User: A protein surface that mixes acidic and basic side chains with small nonpolar patches poses a chemical problem: a binder has to cover the greasy parts without stranding charges away from water. How does that play out for a nanobody against a bacterial phosphomevalonate dehydratase small subunit-like domain-containing protein?

The target sequence is: MSDKILIKGRGALGGKAEGRAMVCPESIQGWAGIDDETGEIIEQGHSLEGKSINDAVVILPGSKGSNGWSCHFHATKIKGTHPAAWIFTKVDSRAGVAIAVEDIPAVTDLDQDPFELINTGDWVKVDGDRGIVEVIPHDKK

The starting nanobody is: QLQLVESGGGLVQAGGSMRLSCAASRNDDSFLKGWHRQAPGKQRELVAKIGPRWREYADSVKGRFTISRDNTKNTVYLQMNSLKVEDTAVYYCAAREPFEPSGYWGQGTQVTVSS

Folding the sequences together gives this model.
Amino acid sequence: MSDKILIKGRGALGGKAEGRAMVCPESIQGWAGIDDETGEIIEQGHSLEGKSINDAVVILPGSKGSNGWSCHFHATKIKGTHPAAWIFTKVDSRAGVAIAVEDIPAVTDLDQDPFELINTGDWVKVDGDRGIVEVIPHDKK
Amino acid sequence: QLQLVESGGGLVQAGGSMRLSCAASRNDDSFLKGWHRQAPGKQRELVAKIGPRWREYADSVKGRFTISRDNTKNTVYLQMNSLKVEDTAVYYCAAREPFEPSGYWGQGTQVTVSS
Repeated sequence: MSDKILIKGRGALGGKAEGRAMVCPESIQGWAGIDDETGEIIEQGHSLEGKSINDAVVILPGSKGSNGWSCHFHATKIKGTHPAAWIFTKVDSRAGVAIAVEDIPAVTDLDQDPFELINTGDWVKVDGDRGIVEVIPHDKK
Repeated sequence: QLQLVESGGGLVQAGGSMRLSCAASRNDDSFLKGWHRQAPGKQRELVAKIGPRWREYADSVKGRFTISRDNTKNTVYLQMNSLKVEDTAVYYCAAREPFEPSGYWGQGTQVTVSS
């Protein structure tokens, strides 16, 4: 029997990716919040300060802060420190621009709460063409 | 703390094959591992990455290079086939823990492809 969890949503950008989940219930600040050279979260006081988004499947509620949010995440694409995929619970206008300029698979409008079902470290497969998120929970033992 | 040691480099004729090895001083299957190369006068570039269930290749090596690993030996391999003079470079092994902004690099091994 498989212990996989399947969550359906809406594809925001097509393509397929997979990686370790980084569950981010508070979004990441763009300006002075991310180091594009490493993908490191440098936002002071963020619960994931010091961790890198690079190659992670990042789950977050949307954008945060100023209208320039997408530019800071576009810089991670240019430097090659971007996530493997995005899972947004809601795509606001700034997040929408970031999805477009990063050009990596993204899913949103999930039919189940990803913050309830996904833990940091879980293996997650994202299908942006079908709007499907498959979660393979990590063994906590 | 983690040490990475590349081996298997050397001189090879164009069209030939070579396998590089990267032995790690300890193993953790969660590490994101890969090969990079730096040709004379050029920036270091990604060649291949390997995760638990996926592999990724630079466009310039797709179809010719294969990354693999043997977790029982803490070793990652790069099989290089149909080698070209343009593949001449120092090849570096790299490893990074998930969510860490930095990782570990080997000392490099020279690959020279002669025509």

Advisor: All structures and binding outcomes here are computed predictions, not assay measurements. Numbering runs sequentially along each chain, without an antibody scheme.

The site is mostly strands and loops. In the starting model, the binder's CDR2 loop lies against target Glu18, Asp55 and Trp123, while CDR3 spans a region including target Arg20, Met22, Glu40, Lys51 and Asp55. Each mutant is built on the current lead, the best design so far.

User: Binder Pro101 in CDR3 rests against target Glu40 and Ser52. In what direction, if any, would Pro101→Tyr move predicted binding?

Advisor: Downward, so the starting design remains the current lead. The mutant has no reliable modelled placement, leaving its contacts unknown. Proline restricts the backbone, and the loop may depend on that restraint.

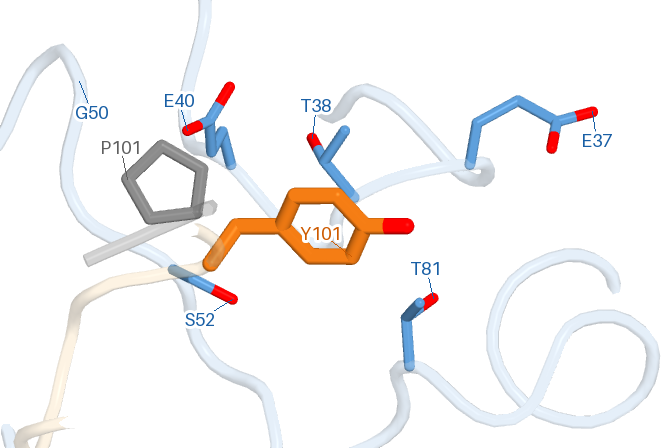
Binder Pro101→Tyr near target Glu40 and Ser52, with the old side chain gray, the new one orange and target residues blue. Dashes in these pictures mark polar contacts in a single prediction; only those that persist from model to model count as bonds in the text.

User: Binder Phe99 touches target Arg20, Ala21, Met22, Lys51, Ala56, Thr120 and Gly121, and shares a backbone hydrogen bond with target Ser52. Might Phe99→Ala/Pro101→Trp, which also replaces that proline, be expected to bind more poorly?

Advisor: Yes, far poorer binding is expected, and the pair is dropped. No dependable pose emerges. Removing a well-surrounded ring and changing the proline could both hurt, but their shares cannot be separated.

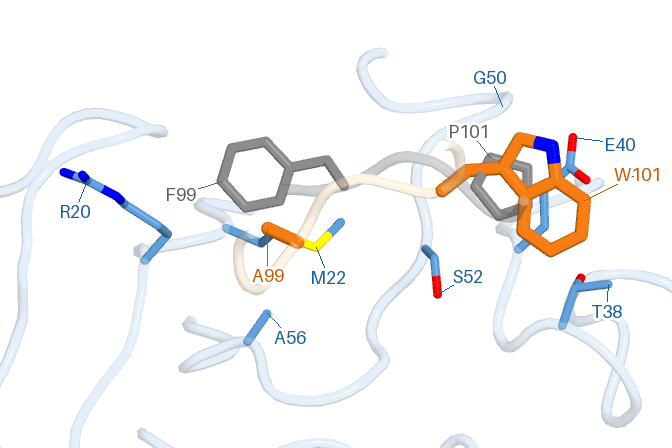
Binder Phe99→Ala/Pro101→Trp with target Arg20, Met22, Glu40 and Ser52.

User: Binder Leu32 in CDR1 only grazes target Asp55, and binder Arg53 leans on target Trp123. If we introduced Leu32→Ile/Arg53→Gln, should we expect the binder to improve?

Advisor: Yes, improvement is expected, and this becomes the current lead. Binder Ile32 settles against target Asp55, while binder Gln53 touches target Glu18 as well as Trp123. A closer fit at either position could account for the gain.

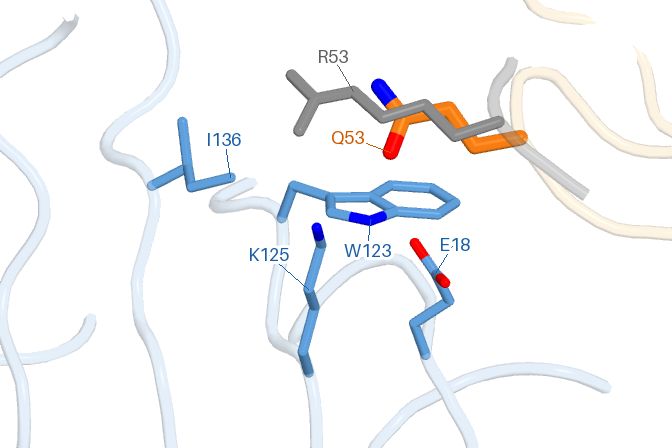
Binder Arg53→Gln beside target Glu18 and Trp123.

User: Binder Lys49 forms a salt bridge with target Asp55. Is predicted binding lower or higher after Lys49→Arg?

Advisor: Lower, so lysine stays. Arginine keeps the salt bridge, and binder Glu56 no longer sits near the like charge of target Asp55. These contacts do not explain the decline, though keeping the positive charge is evidently not enough.

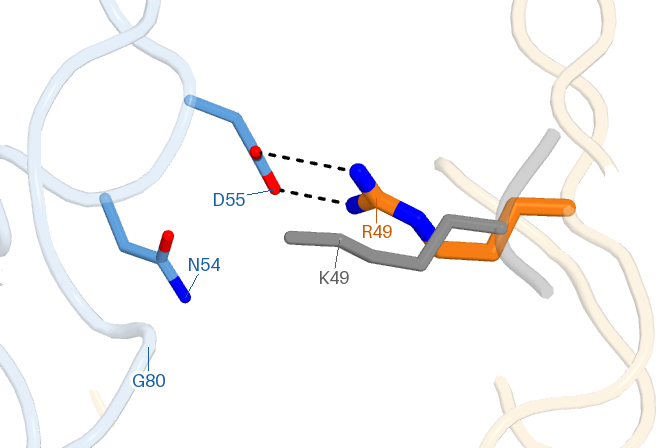
Binder Lys49→Arg with target Asn54, Asp55 and Gly80.

User: Binder Pro101 still meets target Glu40 and Ser52. Is the Pro101→Gln mutant predicted to be the better binder here?

Advisor: No, it is predicted to be far worse and is set aside. It cannot be placed on the target with confidence. Since both an aromatic and a flexible polar replacement fare badly, proline's compact, constrained shape probably matters.

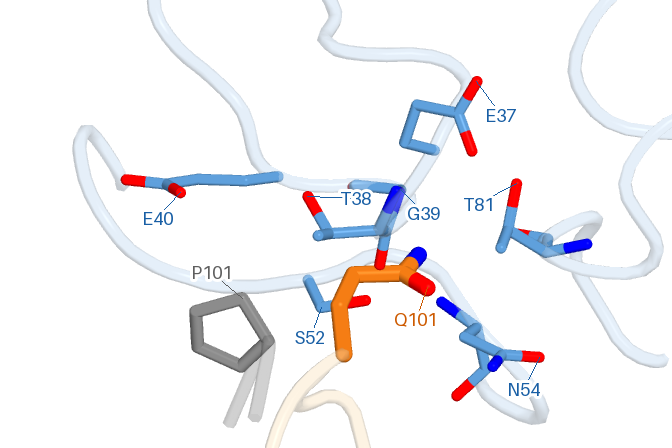
Binder Pro101→Gln, laid onto the earlier design's pose, near target Glu40 and Ser52.

User: In what direction, if any, would Phe99→Gly move predicted binding, given the binder ring's contacts around target Met22 and Ala56?

Advisor: Downward, and phenylalanine is retained. Binder Gly99 keeps only the backbone hydrogen bond to target Ser52. Binder Arg96 gains a hydrogen bond to target Asn54, but that apparently cannot replace the surface the ring buries.

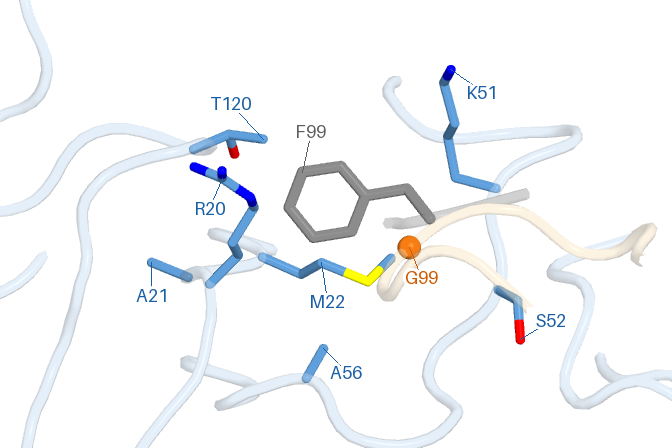
Binder Phe99→Gly among target Arg20, Met22, Ser52 and Ala56.

User: Binder Ile32 contacts target Asp55, and binder Gln53 contacts target Glu18 and Trp123. Might Ile32→Lys/Gln53→Trp be expected to bind more poorly?

Advisor: Yes, poorer binding is expected, so neither is kept. Binder Lys32 touches target Asp55 and hydrogen bonds to its backbone, without forming a salt bridge. Binder Trp53 keeps glutamine's partners, while binder Trp54 loses contact with target Asp55. Partly burying a charge or crowding CDR2 could be responsible.

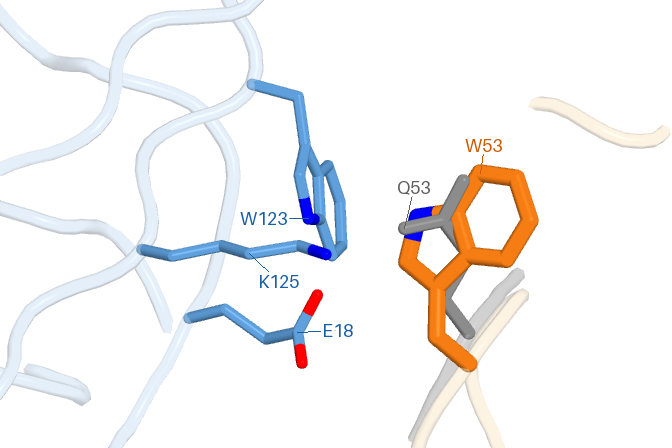
Binder Gln53→Trp beside target Glu18, Trp123 and Lys125.

User: Binder Arg96 lies against target Asn54, hydrogen bonds to its backbone and forms a salt bridge with target Asp55. If we introduced Arg96→Asp, should we expect improvement?

Advisor: No, expect a large decline, so arginine stays. The mutant has no trustworthy pose. Aspartate cannot donate arginine's hydrogen bonds and would bring negative charge toward target Asp55, a plausible double penalty.

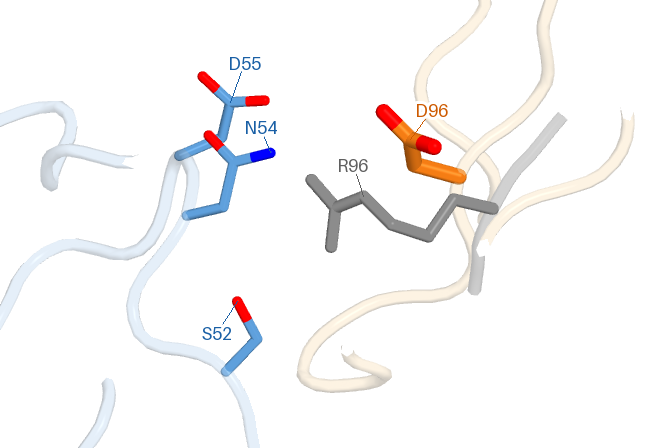
Binder Arg96→Asp with target Ser52, Asn54 and Asp55.

User: In the current lead, binder Pro52 touches target Trp123 and binder Trp54 touches target Asp55. Is predicted binding lower or higher after Pro52→Phe/Trp54→Thr?

Advisor: Higher, and both substitutions carry forward. Binder Phe52 lies against target Trp123, and binder Thr54 against target Glu18. Phenylalanine may offer the target's indole a broader partner while threonine relieves crowding, but neither effect is isolated.

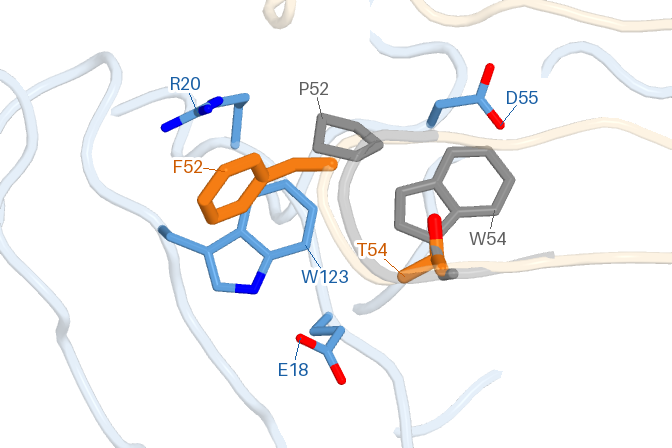
Binder Pro52→Phe/Trp54→Thr near target Glu18, Asp55 and Trp123.

User: Binder Lys49 presses against target Asp55 and pairs with its charge, while binder Thr54 meets target Glu18. Is Lys49→Tyr/Thr54→Trp predicted to be the better binder?

Advisor: No, it is predicted to be far worse, and the current lead stands. Binder Tyr49 makes a hydrogen bond in place of the salt bridge, and binder Trp54 finds no steady partner. The nanobody shifts, separating its Ile32 from target Asp55 and its Pro101 from target Ser52. The added aromatic bulk may be hard to accommodate.

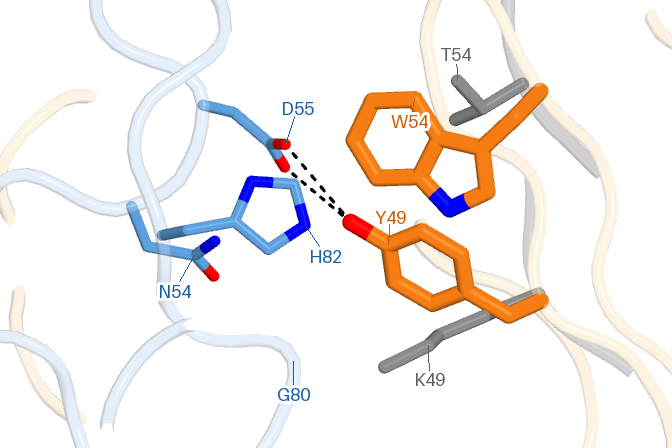
Binder Lys49→Tyr/Thr54→Trp near target Asn54, Asp55 and His82, with the old binder laid onto the new pose.

User: Binder Phe99 still occupies the patch around target Met22, with binder Pro101 against target Glu40 and Ser52. In what direction, if any, would Phe99→Trp/Pro101→Ala move predicted binding?

Advisor: Sharply downward, so the pair is discarded. No convincing bound arrangement appears. Tryptophan may be too large, but losing the proline is already costly in single mutants, so the larger ring cannot be judged alone.

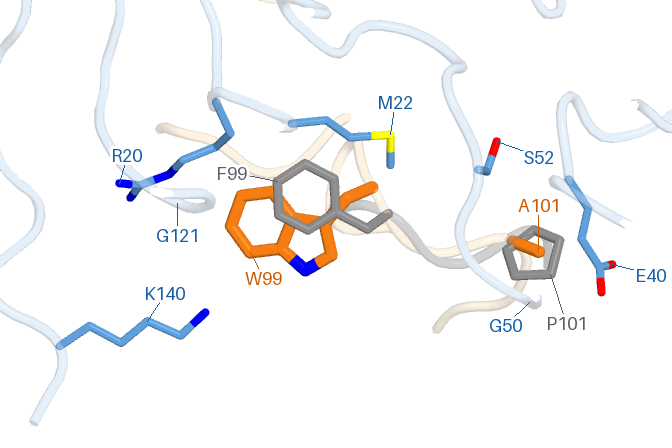
Binder Phe99→Trp/Pro101→Ala with target Arg20, Met22, Glu40 and Ser52.

User: Binder Glu56 in CDR2 sits near target Asp55, which is also negative. Might Glu56→Phe be expected to bind more poorly?

Advisor: No, it is predicted to bind better and becomes the current lead. The pose shifts, and binder Phe56 rests on target Lys79 and Gly80 at the end of a helix. Binder Ser30 now touches and hydrogen bonds to target Arg20, and binder Ile32 reaches target Asn54.

In exchange, binder Lys49 loses its salt bridge, binder Thr54 leaves target Glu18, and binder Arg96 loses its bond to the target Asn54 backbone. Relief of repulsion and new packing probably outweigh those losses.

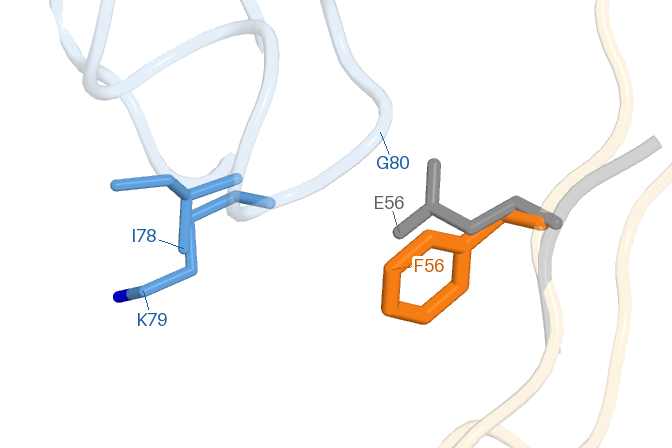
Binder Glu56→Phe near target Ile78, Lys79 and Gly80, with the old binder laid onto the new pose.

User: Binder Phe99 keeps all its target neighbours through that shift. If we introduced Phe99→Leu, should we expect improvement?

Advisor: No, expect a steep decline, so leucine is not adopted. It retains target Arg20, Met22 and the backbone bond to Ser52, but loses the rest of the patch. Binder Ser30 and Ile32 also give up their new contacts, although binder Gln53 and Arg96 gain others. Hydrophobicity alone seems insufficient, perhaps because a branched side chain cannot fit like a flat ring.

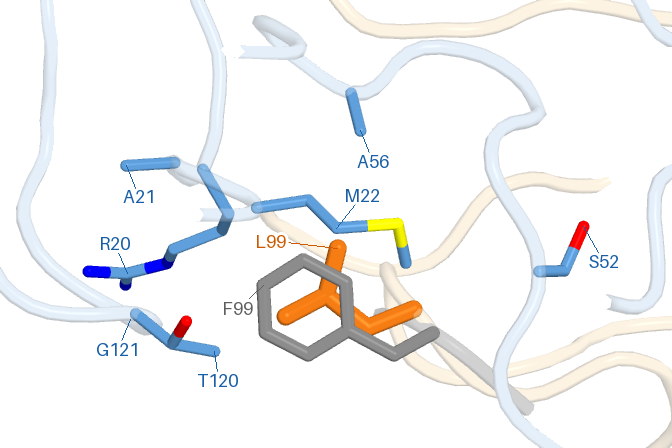
Binder Phe99→Leu among target Arg20, Met22, Ala56 and Thr120.

User: Starting from that same ring and its contacts, is predicted binding lower or higher after Phe99→Pro?

Advisor: Lower, and phenylalanine stays again. Binder Pro99 touches target Met22 and Thr120 and stays close to the target Ser52 backbone. Binder Glu97 gains a salt bridge with target Arg20, but binder Phe52 and Gln53 lose backbone hydrogen bonds to target Asp55. Incomplete filling of the patch probably contributes, though the contacts do not explain why leucine costs more.

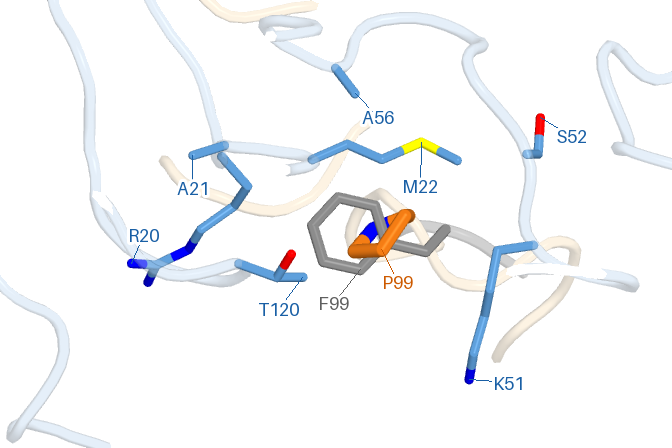
Binder Phe99→Pro with target Met22, Ser52 and Thr120.

User: Binder Ser30 touches target Arg20 and hydrogen bonds to it. Is Ser30→Asp predicted to be the better binder?

Advisor: No, it is predicted to be comparable, so serine remains. Binder Asp30 forms a salt bridge with target Arg20. The attraction may only just repay the cost of drawing both charges away from water.

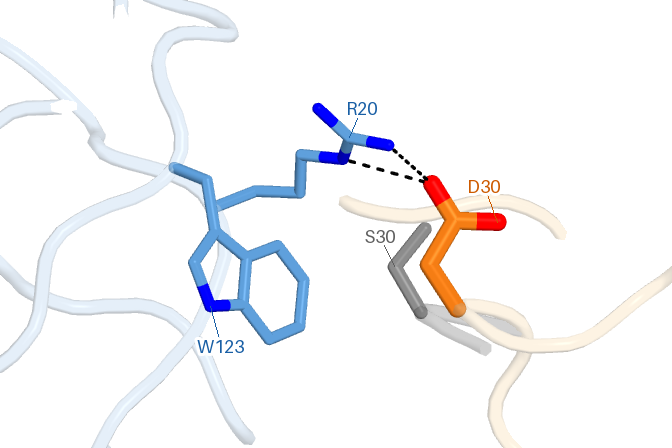
Binder Ser30→Asp beside target Arg20 and Trp123.

User: Binder Pro98 also lies against target Arg20. In what direction, if any, would Pro98→His move predicted binding?

Advisor: It essentially stays put, as does the current lead. Histidine keeps the contact, while binder Ser30 loses its hydrogen bond to target Arg20. This proline seems more replaceable than binder Pro101.

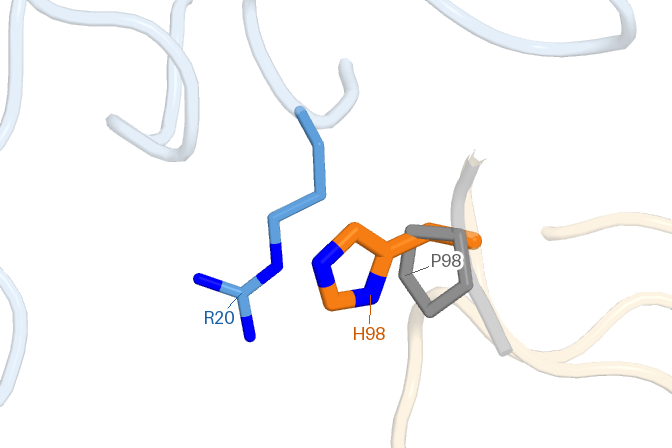
Binder Pro98→His beside target Arg20.

User: Binder Phe56 covers target Lys79 and Gly80. Might Phe56→Gln be expected to bind more poorly?

Advisor: Yes, poorer binding is expected, so the ring is kept. Glutamine makes no lasting target contact, and the pose shifts. Binder Lys49 regains its salt bridge with target Asp55 and binder Thr54 returns to target Glu18, while binder Ser30 and Ile32 lose target Arg20 and Asn54, respectively. Because glutamine is also neutral, this suggests that phenylalanine contributes through packing, beyond removing a negative charge.

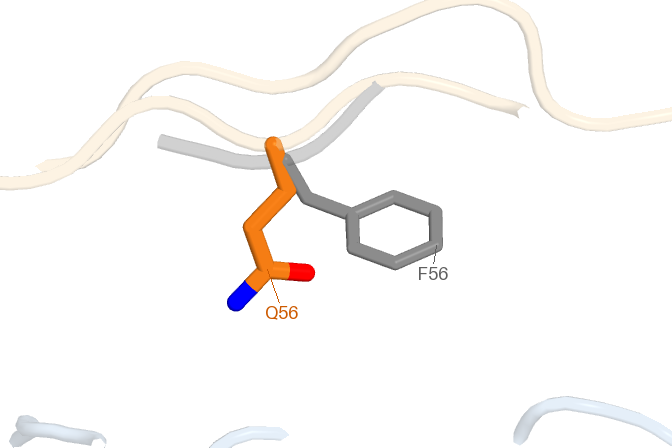
Binder Phe56→Gln, with the old binder laid onto the new pose.

User: Binder Gln53 now touches target Ala17 and Ala84, hydrogen bonds to the target Glu18 backbone, and bonds through its own backbone to target Asp55. If we introduced Gln53→Ser, should we expect improvement?

Advisor: Yes, improvement is expected, and serine joins the current lead. It preserves all those interactions, although binder Ser30 loses its hydrogen bond to target Arg20. The contacts alone do not explain the gain. A shorter side chain may do the same job while giving up less freedom of motion.

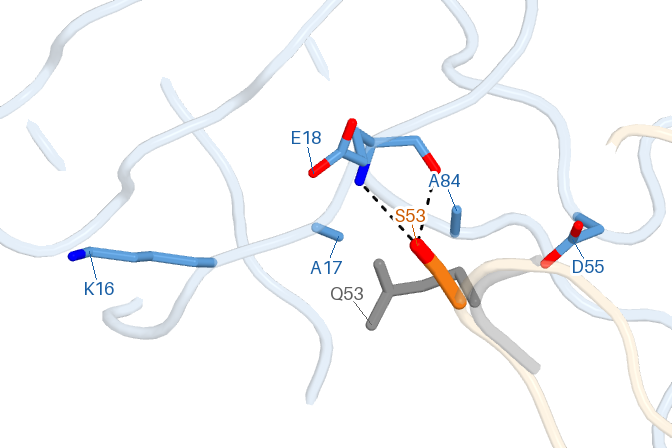
Binder Gln53→Ser among target Ala17, Glu18, Asp55 and Ala84.

User: Which design comes out best overall?

Advisor: The one carrying Leu32→Ile/Pro52→Phe/Arg53→Ser/Trp54→Thr/Glu56→Phe. It is predicted to bind far better than the start, with a confidently modelled interface.

Its sequence is: QLQLVESGGGLVQAGGSMRLSCAASRNDDSFIKGWHRQAPGKQRELVAKIGFSTRFYADSVKGRFTISRDNTKNTVYLQMNSLKVEDTAVYYCAAREPFEPSGYWGQGTQVTVSS

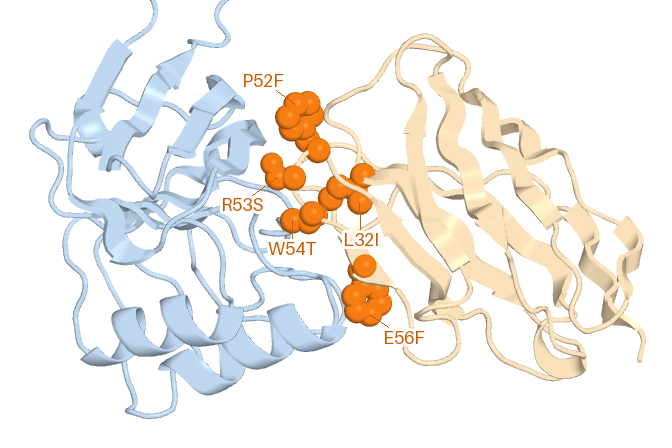
The whole final complex, with the target pale blue, the binder pale orange and side chains that differ from the start as orange spheres.

User: What does this target want from a binder?

Advisor: In CDR3, the predictions favor keeping Phe99 in the patch around target Met22, the constrained Pro101 against target Glu40, and the hydrogen bond donor Arg96 by target Asn54. Binder Glu100 pairs with target Lys51, though no mutant tests its importance.

In CDR2, they favor aromatic Phe56 on target Lys79 and Gly80, and small, polar Ser53 by the target Glu18 backbone. Binder Lys49, which ends up hydrogen bonding to target Asn54 and Gly80, is preferred over arginine in the earlier pose. Binder Phe52 on target Trp123, and binder Thr54 and CDR1 Ile32 by target Asp55, have support only from paired substitutions. Binder positions 30 and 98 each tolerate the one alternative tried.

The predictions argue against replacing binder Phe99 or Pro101, placing acidic side chains near target Asp55 and, less certainly, putting tryptophan at binder positions 53 or 54. They favor a close fit over extra charge pairs, since a new salt bridge can bring no predicted gain and a better design can give one up.